User: The target is the 3-hydroxyacyl-[acyl-carrier-protein] dehydratase FabZ from Burkholderiales.

Target sequence: MNEPAVHLTRRVAHDHPAFAGHFPGQPLWPGVLLLAEVMEALQAAPALAARLGERPTLAQAKFLAPVGPGDTLVVLLYDEPRGLRFELRRGEVLAASGLLLPEAAA

Starting nanobody, numbered sequentially along the chain: EVQLVESGGGLVQPGRSLTLSCAASGFISRYSVMGWYRQAPGKQRELVAAIFSSIIIQADSVKGRFTISRDNAKNSIYLQMNSLRPEDTALYYCALDNGDVDAIRSGSPDYWGQGTQVTVSS

Predicted structure:
């Protein structure tokens, strides 16, 4: 089992501004916000961040469970030969996973 | 509530370049995803490229030839299309979704533009 390059825990605020627009009566973090958390967590691994560049390509993404108010989100980033593999967990449940590839060379 | 206006389509010869532009107006969430789809005659509409902040999604068929970019101050995206081929001939649509990456990847965004025609022929 590979050790993650980043292992962070985030609390999803009950009043997070994203919930107002997504969705009334069923507040959920949008998938793009989950990806934004991956990019925020990447700051803890500067060498991996430098290898990915400023505009990484999303090669794979699976959104498997909702993330809502009050959830605790665990962000796991794995430094792999192709790029960054990520997992986002809500407790024991895998909420999202995917692969970011390094910015394409000119 | 959201309007998308595409521009930049036209008739070009193979190997040439075009730049498509799309301006969004109305209420645009900071979590929105914008992207380009295309539909060739007789084919289903397919995602070409999308952008959220700094993260890029793009089709394998255009990798290395097309580049998407975003100007957040103008709520606009651009598609630079280089090395155009006859198979790139299609009606190109701008699209916007309120943050559902699966909706963008599956072709079900919240809003569509009217489309701009790109024709690549000898």
């Amino acid at each position: 089992m590979n050790e993650p390059a980043v292992h962070l825990t985030r609390r999803v605020a009950h009043d997070h501004p994203a919930f107002a627009g997504h969705f009334p009566g069923q507040p959920l973090w949008p998938g793009v916000l989950l990806l934004a958390e991956v990019m925020e967590a990447l700051q803890a691994a500067p060498a991996l961040a430098a290898r990915l560049g400023e505009r990484p390509t999303l090669a794979q993404a699976k959104f498997l469970a909702p993330v809502g108010p009050g959830d605790t989100l665990v962000v796991l980033l794995y430094d792999e030969p192709r790029g960054l593999r990520f997992e986002l967990r809500r407790g024991e449940v895998l909420a999202a996973s995917g692969l970011l590839l390094p910015e394409a060379a000119a | 509530e959201v309007q998308l206006v595409e521009s930049g389509g036209g008739l070009v010869q193979p190997g040439r370049s075009l730049t498509l532009s799309c301006a969004a107006s109305g209420f645009i969430s900071r979590y929105s995803v914008m992207g380009w789809y295309r539909q060739a005659p007789g084919k289903q509409r397919e995602l070409v490229a999308a952008i959220f902040s700094s993260i890029i999604i793009q089709a394998d068929s255009v990798k290395g030839r097309f580049t998407i970019s975003r100007d957040n101050a103008k709520n606009s995206i651009y598609l630079q299309m280089n090395s155009l081929r006859p198979e790139d001939t299609a009606l190109y649509y701008c699209a916007l979704d309120n943050g559902d990456v699966d909706a963008i990847r599956s072709g079900s965004p919240d809003y569509w533009g009217q489309g701009t025609q790109v024709t690549v022929s000898s």

Advisor: All the structures and binding outcomes here are computed by a model rather than measured.

User: What does p.Val33Ala + p.Ile56Asp + p.Gly99Tyr do to the nanobody?

Advisor: It is predicted to impair binding severely. In the starting template, binder Val33 rests against target Val32, while Ile56 and Gly99 hydrogen-bond to the target backbone. The candidate has no reliable bound structure, and the blame cannot be divided among its mutations.

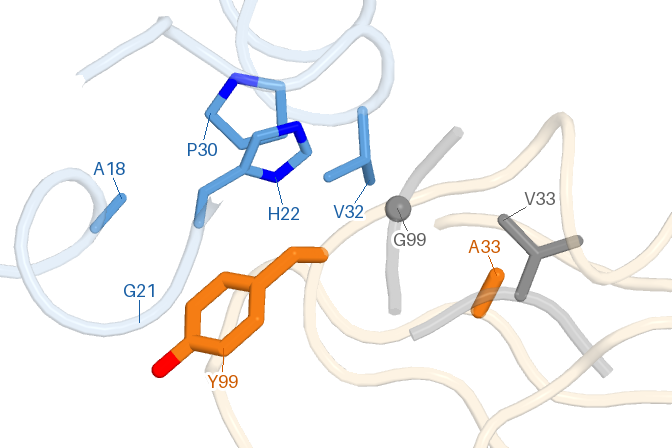
Mutations p.Gly99Tyr + p.Val33Ala near target Ala18, Pro30 and Val32, with old side chains gray, new ones orange and target residues blue. In every panel, a dashed line is a polar contact in that particular model; some don't hold up in repeat predictions, and the text doesn't count them.

User: What about p.Ser54Gly + p.Ile55Phe + p.Arg105Pro?

Advisor: This is predicted to be very harmful. Binder Ile55, in CDR2, normally sits against target Leu35, Met39 and Leu100. A ring might crowd that patch, and glycine and proline could reshape the binder's loops, but the placement is too uncertain to tell.

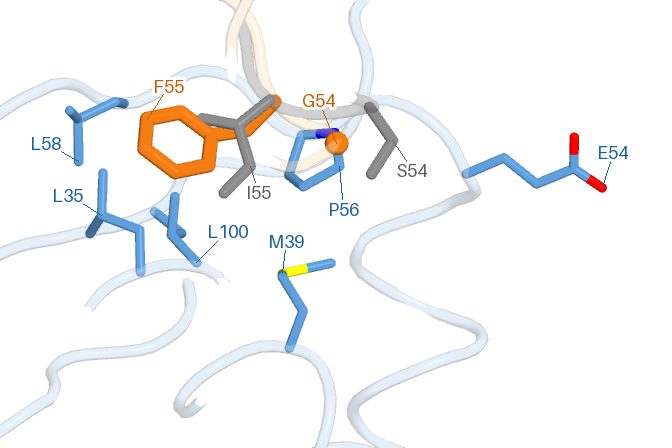
Mutations p.Ile55Phe + p.Ser54Gly, overlaid on the template's pose, near target Leu35, Met39 and Leu100.

User: And p.Ile55Leu + p.Val101Ile + p.Arg105Leu?

Advisor: Together they are predicted to impair binding. They alter binder Ile55 and Val101, both engaged in hydrophobic packing, and Arg105, which only grazes the target. With no dependable pose, the cause stays open.

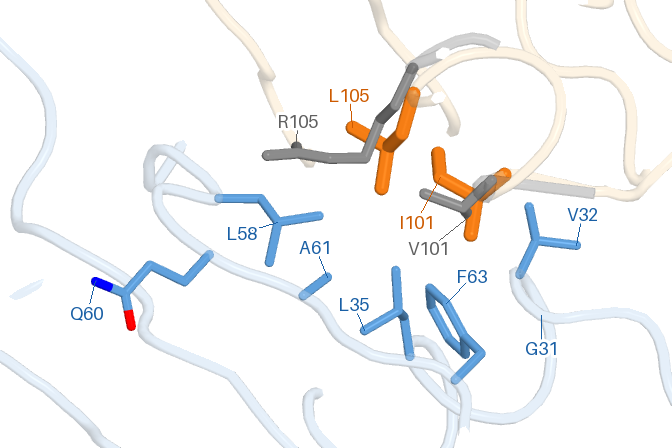
Mutations p.Val101Ile + p.Arg105Leu near target Val32, Ala61 and Phe63.

User: How does p.Val101Gln fare?

Advisor: It is predicted to be harmful. Binder Val101, in CDR3, nestles against target Gly31, Val32 and Phe63. The candidate cannot be placed with confidence, but a longer, polar side chain plausibly suits this nonpolar spot poorly.

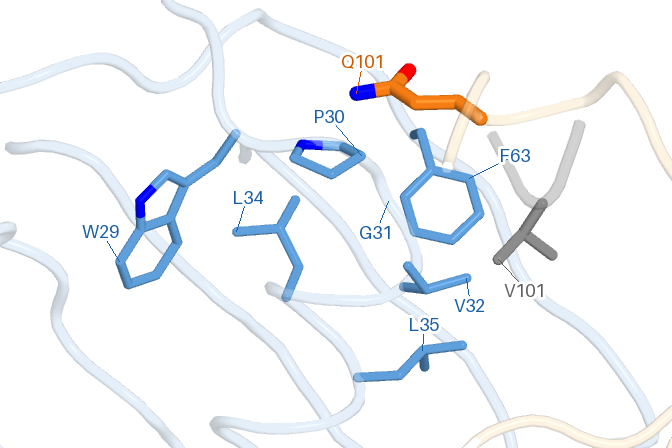
Mutation p.Val101Gln among target Gly31, Val32 and Phe63.

User: What happens with p.Asn98Asp?

Advisor: This mutation is predicted to improve binding, and the candidate becomes the template. Binder Asn98 in CDR3 only brushes target His22 and Pro30, whereas Asp98 hydrogen-bonds to His22 through its backbone. The similarly sized but charged side chain may help position the loop.

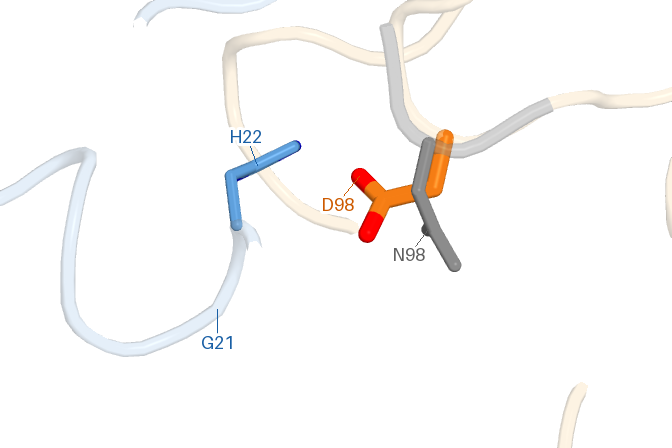
Mutation p.Asn98Asp beside target Gly21 and His22.

User: What does p.Gly99Tyr do on that template?

Advisor: It is predicted to impair binding. Binder Gly99 makes backbone hydrogen bonds with target Gly31 and Val32. Tyrosine keeps the Val32 bond and reaches target Ala18 and Pro30, but loses the Gly31 bond. Binder Tyr31 also loses its packing against Ala18, and Asp98 its bond to His22, suggesting that the ring displaces its neighbors.

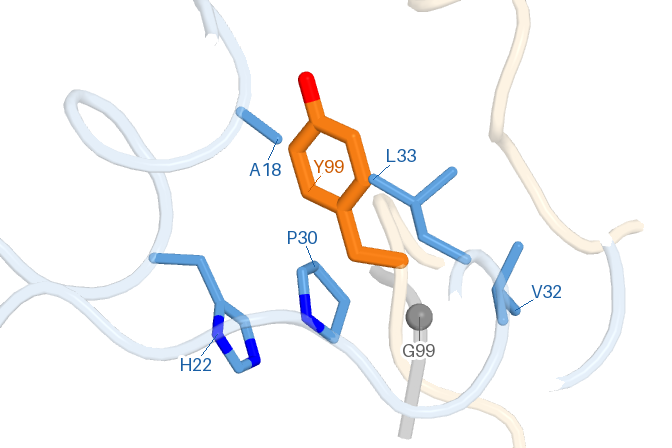
Mutation p.Gly99Tyr near target Ala18, Pro30 and Val32.

User: And p.Ile57Pro?

Advisor: Proline here is predicted to be highly harmful. Binder Ile57 leans on target Leu58, beside the backbone pairing between CDR2 and a target strand. No trustworthy pose emerges, though proline's constrained backbone could distort that pairing.

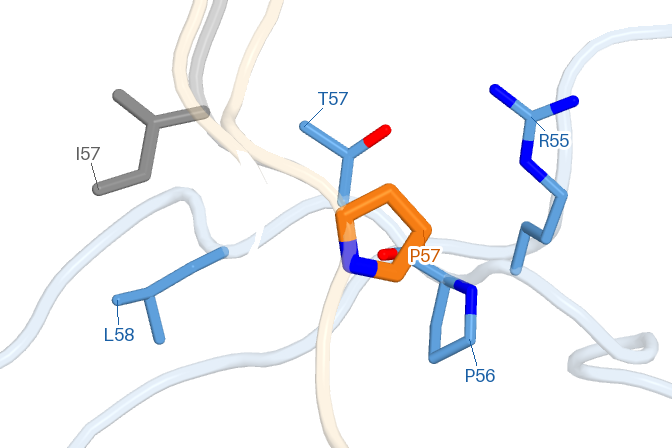
Mutation p.Ile57Pro, overlaid on the template's pose, near target Pro56, Thr57 and Leu58.

User: How about p.Gly99Leu?

Advisor: It is predicted to impair binding sharply, leaving no convincing bound arrangement. Taken with the tyrosine result, this suggests that the binder's close backbone approach to target Gly31 and Val32 leaves little room for a bulky side chain.

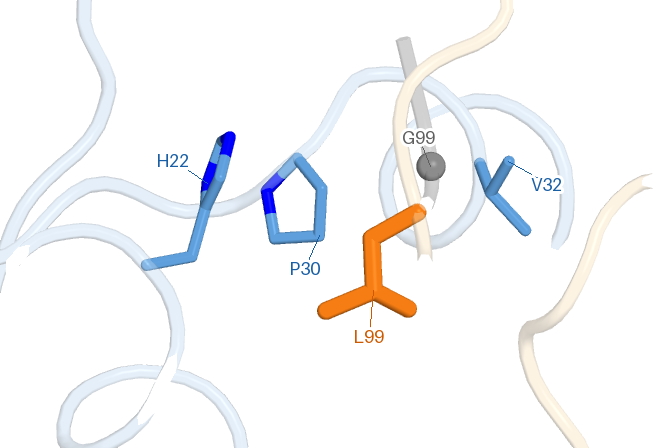
Mutation p.Gly99Leu near target His22, Pro30 and Val32.

User: What does p.Ile55Leu do alone?

Advisor: The swap is predicted to be harmful. In this template, binder Ile55 contacts target Met39, Leu58 and Leu100. Leucine keeps Met39 and Leu100 but trades Leu58 for Leu35 and Pro56. Both side chains are hydrophobic, so shape probably makes the difference.

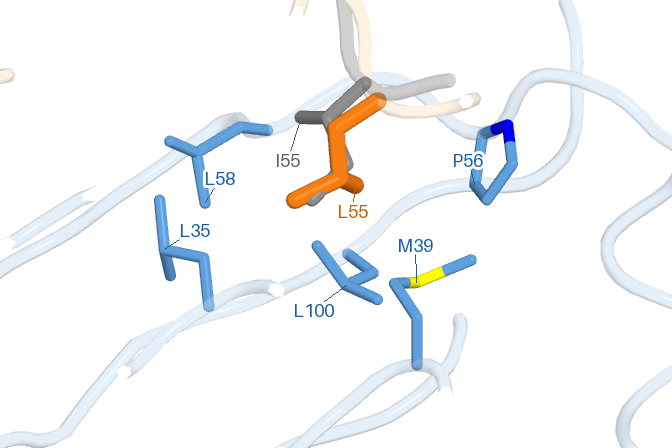
Mutation p.Ile55Leu among target Leu35, Met39, Leu58 and Leu100.

User: And p.Ile56Thr?

Advisor: It is predicted to be harmless, with no clear gain, so the template keeps isoleucine. Threonine preserves the backbone pairing with target Pro56 and Leu58 and adds side-chain hydrogen bonds to Thr57 and the Pro56 backbone. These may merely replace bonds to water.

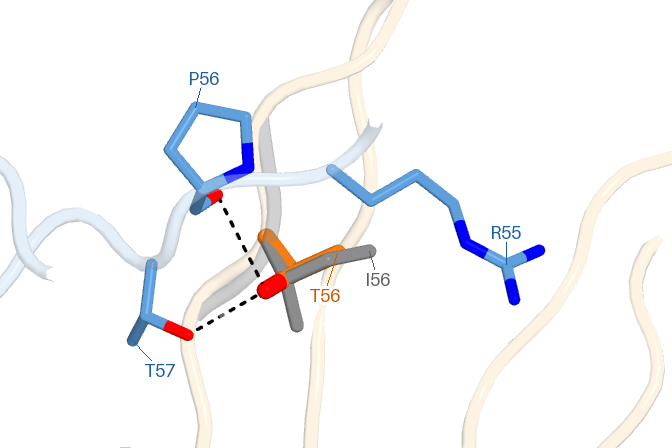
Mutation p.Ile56Thr beside target Arg55, Pro56 and Thr57.

User: What follows from p.Arg105Ser?

Advisor: This is predicted to impair binding greatly. Binder Arg105 in CDR3 only skims target Ala59, Gln60 and Ala61, and serine makes no lasting contact. Elsewhere, binder Ile55 loses its packing with target Leu58 and Leu100, and Asp98 its bond to His22, so the damage may be indirect.

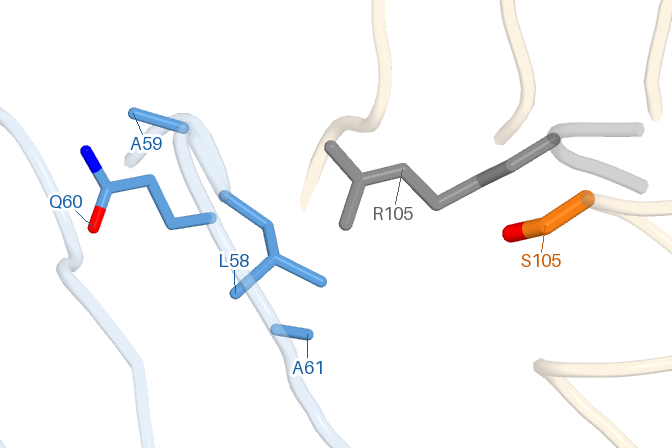
Mutation p.Arg105Ser near target Ala59, Gln60 and Ala61.

User: What about p.Ile56Asp by itself?

Advisor: Aspartate is predicted to be very harmful, and the complex cannot be modelled reliably. Isoleucine and threonine both support the pairing with target Pro56 and Leu58. Their beta-branching favors an extended backbone, which aspartate may hold less well, and its charge could add a cost.

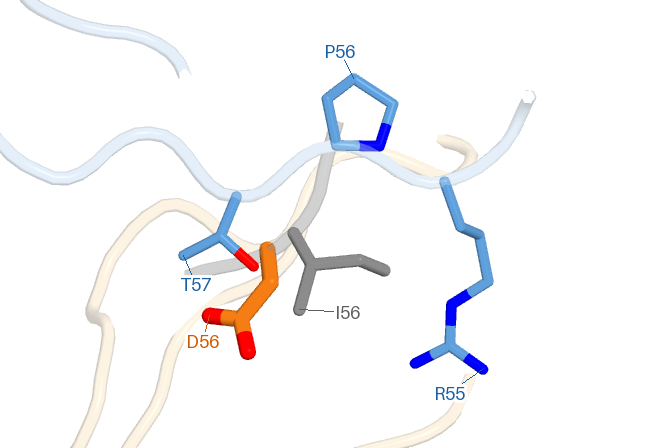
Mutation p.Ile56Asp beside target Arg55, Pro56 and Thr57.

User: How does p.Tyr31Ile + p.Ser54His + p.Asp98Ser compare?

Advisor: The combination is predicted to impair binding. In CDR1, binder Ile31 retains tyrosine's contacts with target Ala18 and Pro30 but misses Leu33. Binder His54 stays peripheral, and Ser98 bonds to target His22 through its side chain instead of its backbone. Lost aromatic packing could matter, but no mutation is isolated.

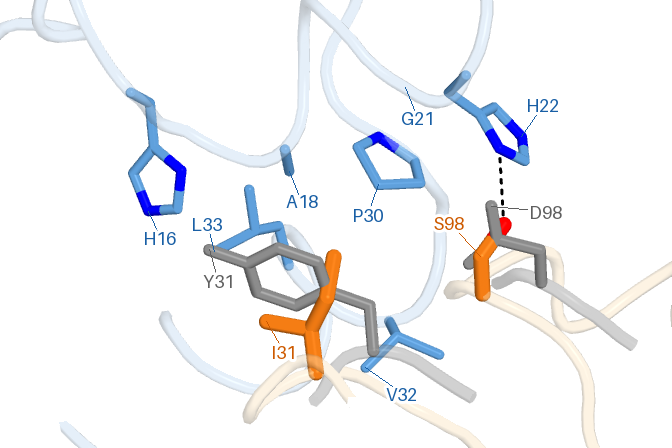
Mutations p.Tyr31Ile + p.Asp98Ser near target Ala18, His22, Pro30 and Leu33.

User: And p.Ile57Val?

Advisor: Shortening this side chain is predicted to be harmful. Valine still meets target Leu58, and binder Tyr31 even gains a contact with target His16, so the contacts do not explain the result.

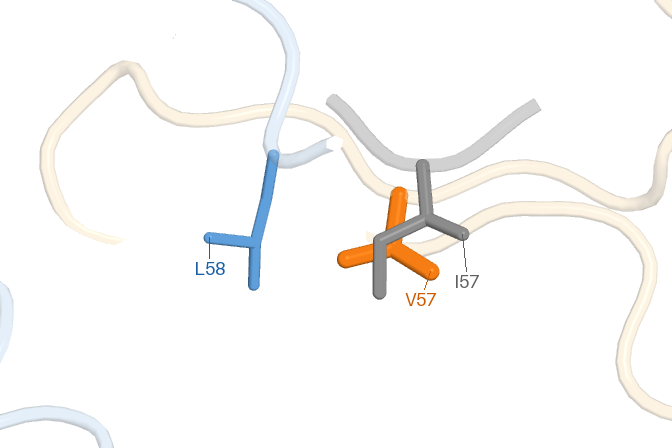
Mutation p.Ile57Val beside target Leu58.

User: What about p.Val33Pro + p.Gly99Lys + p.Asp102Glu?

Advisor: This candidate is predicted to impair binding severely, and its pose is unresolved. In the template, binder Val33 and Asp102 lightly touch target Val32 and Phe63, respectively. Harm from replacing Gly99 would match the earlier results, though the other mutations may contribute.

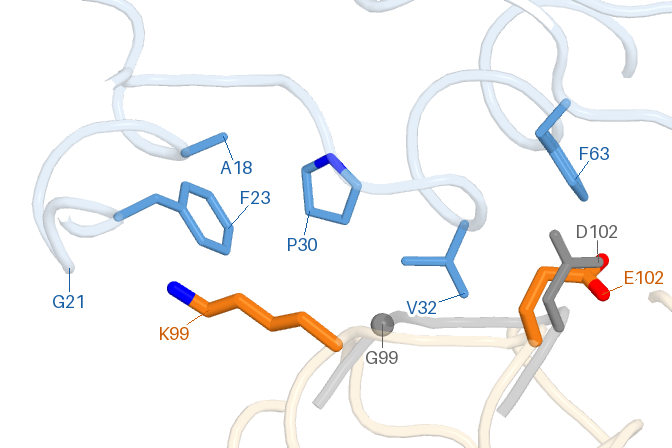
Mutations p.Gly99Lys + p.Asp102Glu near target Pro30, Val32 and Phe63.

User: What does p.Asp98Tyr + p.Asp102Asn + p.Ser108Asn do?

Advisor: It is predicted to be harmful. Binder Tyr98 lies against target His22 without the earlier backbone bond. Binder Asn102 gains packing on target Phe63 and a hydrogen bond to its backbone, while position 108 still has no stable contact. The gains apparently fail to offset the costs, whose source is uncertain.

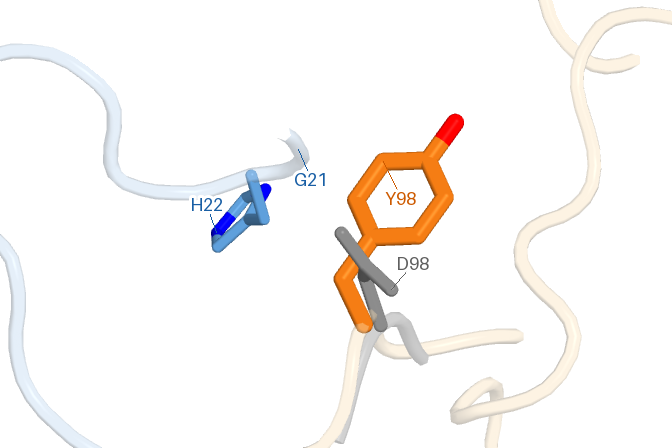
Mutation p.Asp98Tyr beside target Gly21 and His22.

User: How does p.Arg105Leu fare alone?

Advisor: It is predicted to be helpful and joins p.Asn98Asp in the template. Of arginine's light contacts, leucine keeps only target Ala61, and binder Asp98 loses its bond to His22, so contacts alone do not account for the gain. Perhaps the position favors nonpolar bulk, which leucine and arginine's stem provide and serine lacks.

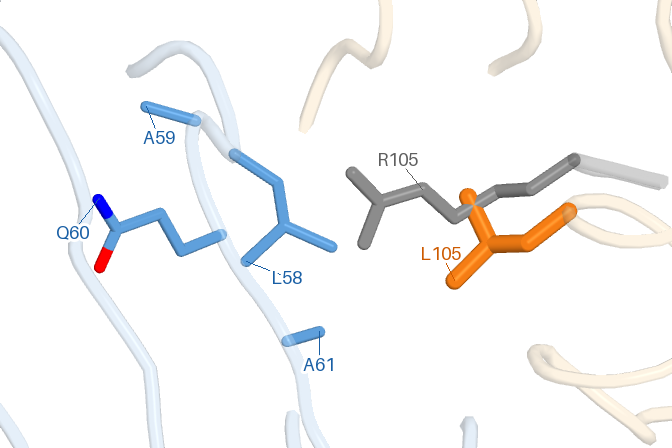
Mutation p.Arg105Leu near target Leu58, Gln60 and Ala61.

User: And p.Ser54Tyr?

Advisor: Tyrosine is predicted to impair binding. Binder Ser54 sits loosely by target Met39, Glu54, Arg55 and Pro56, whereas the ring presses against Met39. That added packing leaves the decline unexplained, although fitting a large residue into CDR2 may carry a cost.

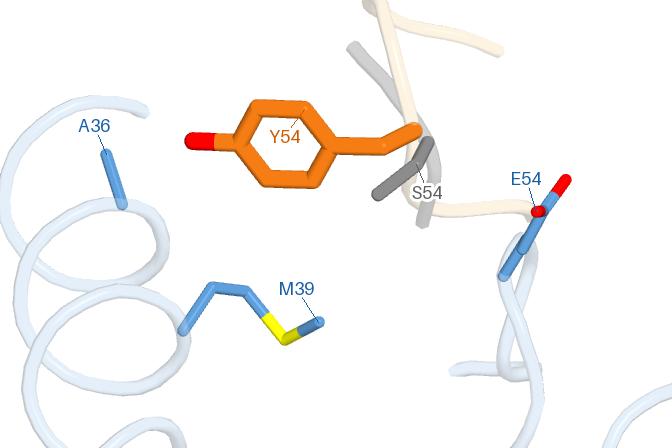
Mutation p.Ser54Tyr near target Ala36, Met39 and Glu54.

User: What about p.Val33Ile + p.Phe52Ile + p.Asp100Arg?

Advisor: The set is predicted to improve binding and is carried into the template. Binder Ile33 and Ile52 keep their predecessors' contacts with target Val32, and Ile52 also keeps Leu35. Binder Asp100 touches and hydrogen-bonds to target His22, while Arg100 lies against Phe23 instead.

Elsewhere, binder Tyr31 gains target His22 and Val32, Asp98 regains its backbone bond to His22, and Val101 loses Val32. The rearrangement around His22 may help, but no single mutation can take the credit.

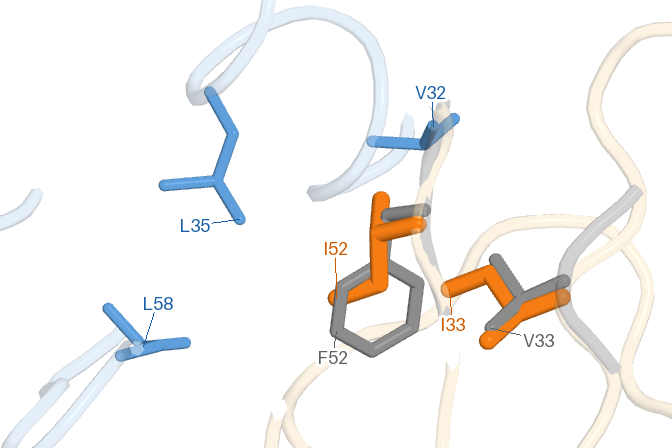
Mutations p.Phe52Ile + p.Val33Ile near target Val32, Leu35 and Leu58.

User: Which candidate ranks highest overall?

Advisor: The one carrying p.Val33Ile + p.Phe52Ile + p.Asn98Asp + p.Asp100Arg + p.Arg105Leu. Together these are predicted to improve binding greatly over the start, with a confidently modelled interface.

Its sequence: EVQLVESGGGLVQPGRSLTLSCAASGFISRYSIMGWYRQAPGKQRELVAAIISSIIIQADSVKGRFTISRDNAKNSIYLQMNSLRPEDTALYYCALDDGRVDAILSGSPDYWGQGTQVTVSS

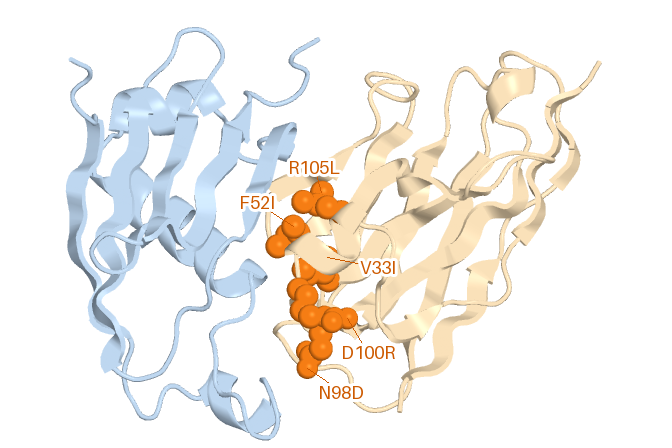
The whole complex, with the target pale blue, the binder pale orange and side chains that differ from the start as orange spheres.

User: What does this target want from a binder?

Advisor: The predictions favor backbone hydrogen bonds surrounded by closely fitted hydrophobic side chains. Binder position 56 pairs with target Pro56 and Leu58 and accepts beta-branched isoleucine or threonine. On either side, isoleucine is preferred: at 55 against target Leu35, Met39, Leu58 and Leu100, and at 57 against Leu58. In CDR3, Gly99 bonds to target Gly31 and Val32, and the small, nonpolar Val101 fits against Gly31, Leu35 and Phe63.

Around target His22 and Phe23, the favored binder offers aromatic Tyr31, acidic Asp98 and the long side chain of Arg100. Its Ile33 and Ile52 cover target Val32, though they and Arg100 are supported only as a group. Leucine is preferred at binder position 105 despite little direct contact.

The predictions argue against bulky residues at binder position 99, aspartate at 56, proline at 57, glutamine at 101, tyrosine at 54 and serine at 105. Even leucine at 55 or valine at 57 is expected to weaken binding, so side-chain shape appears to matter alongside hydrophobicity.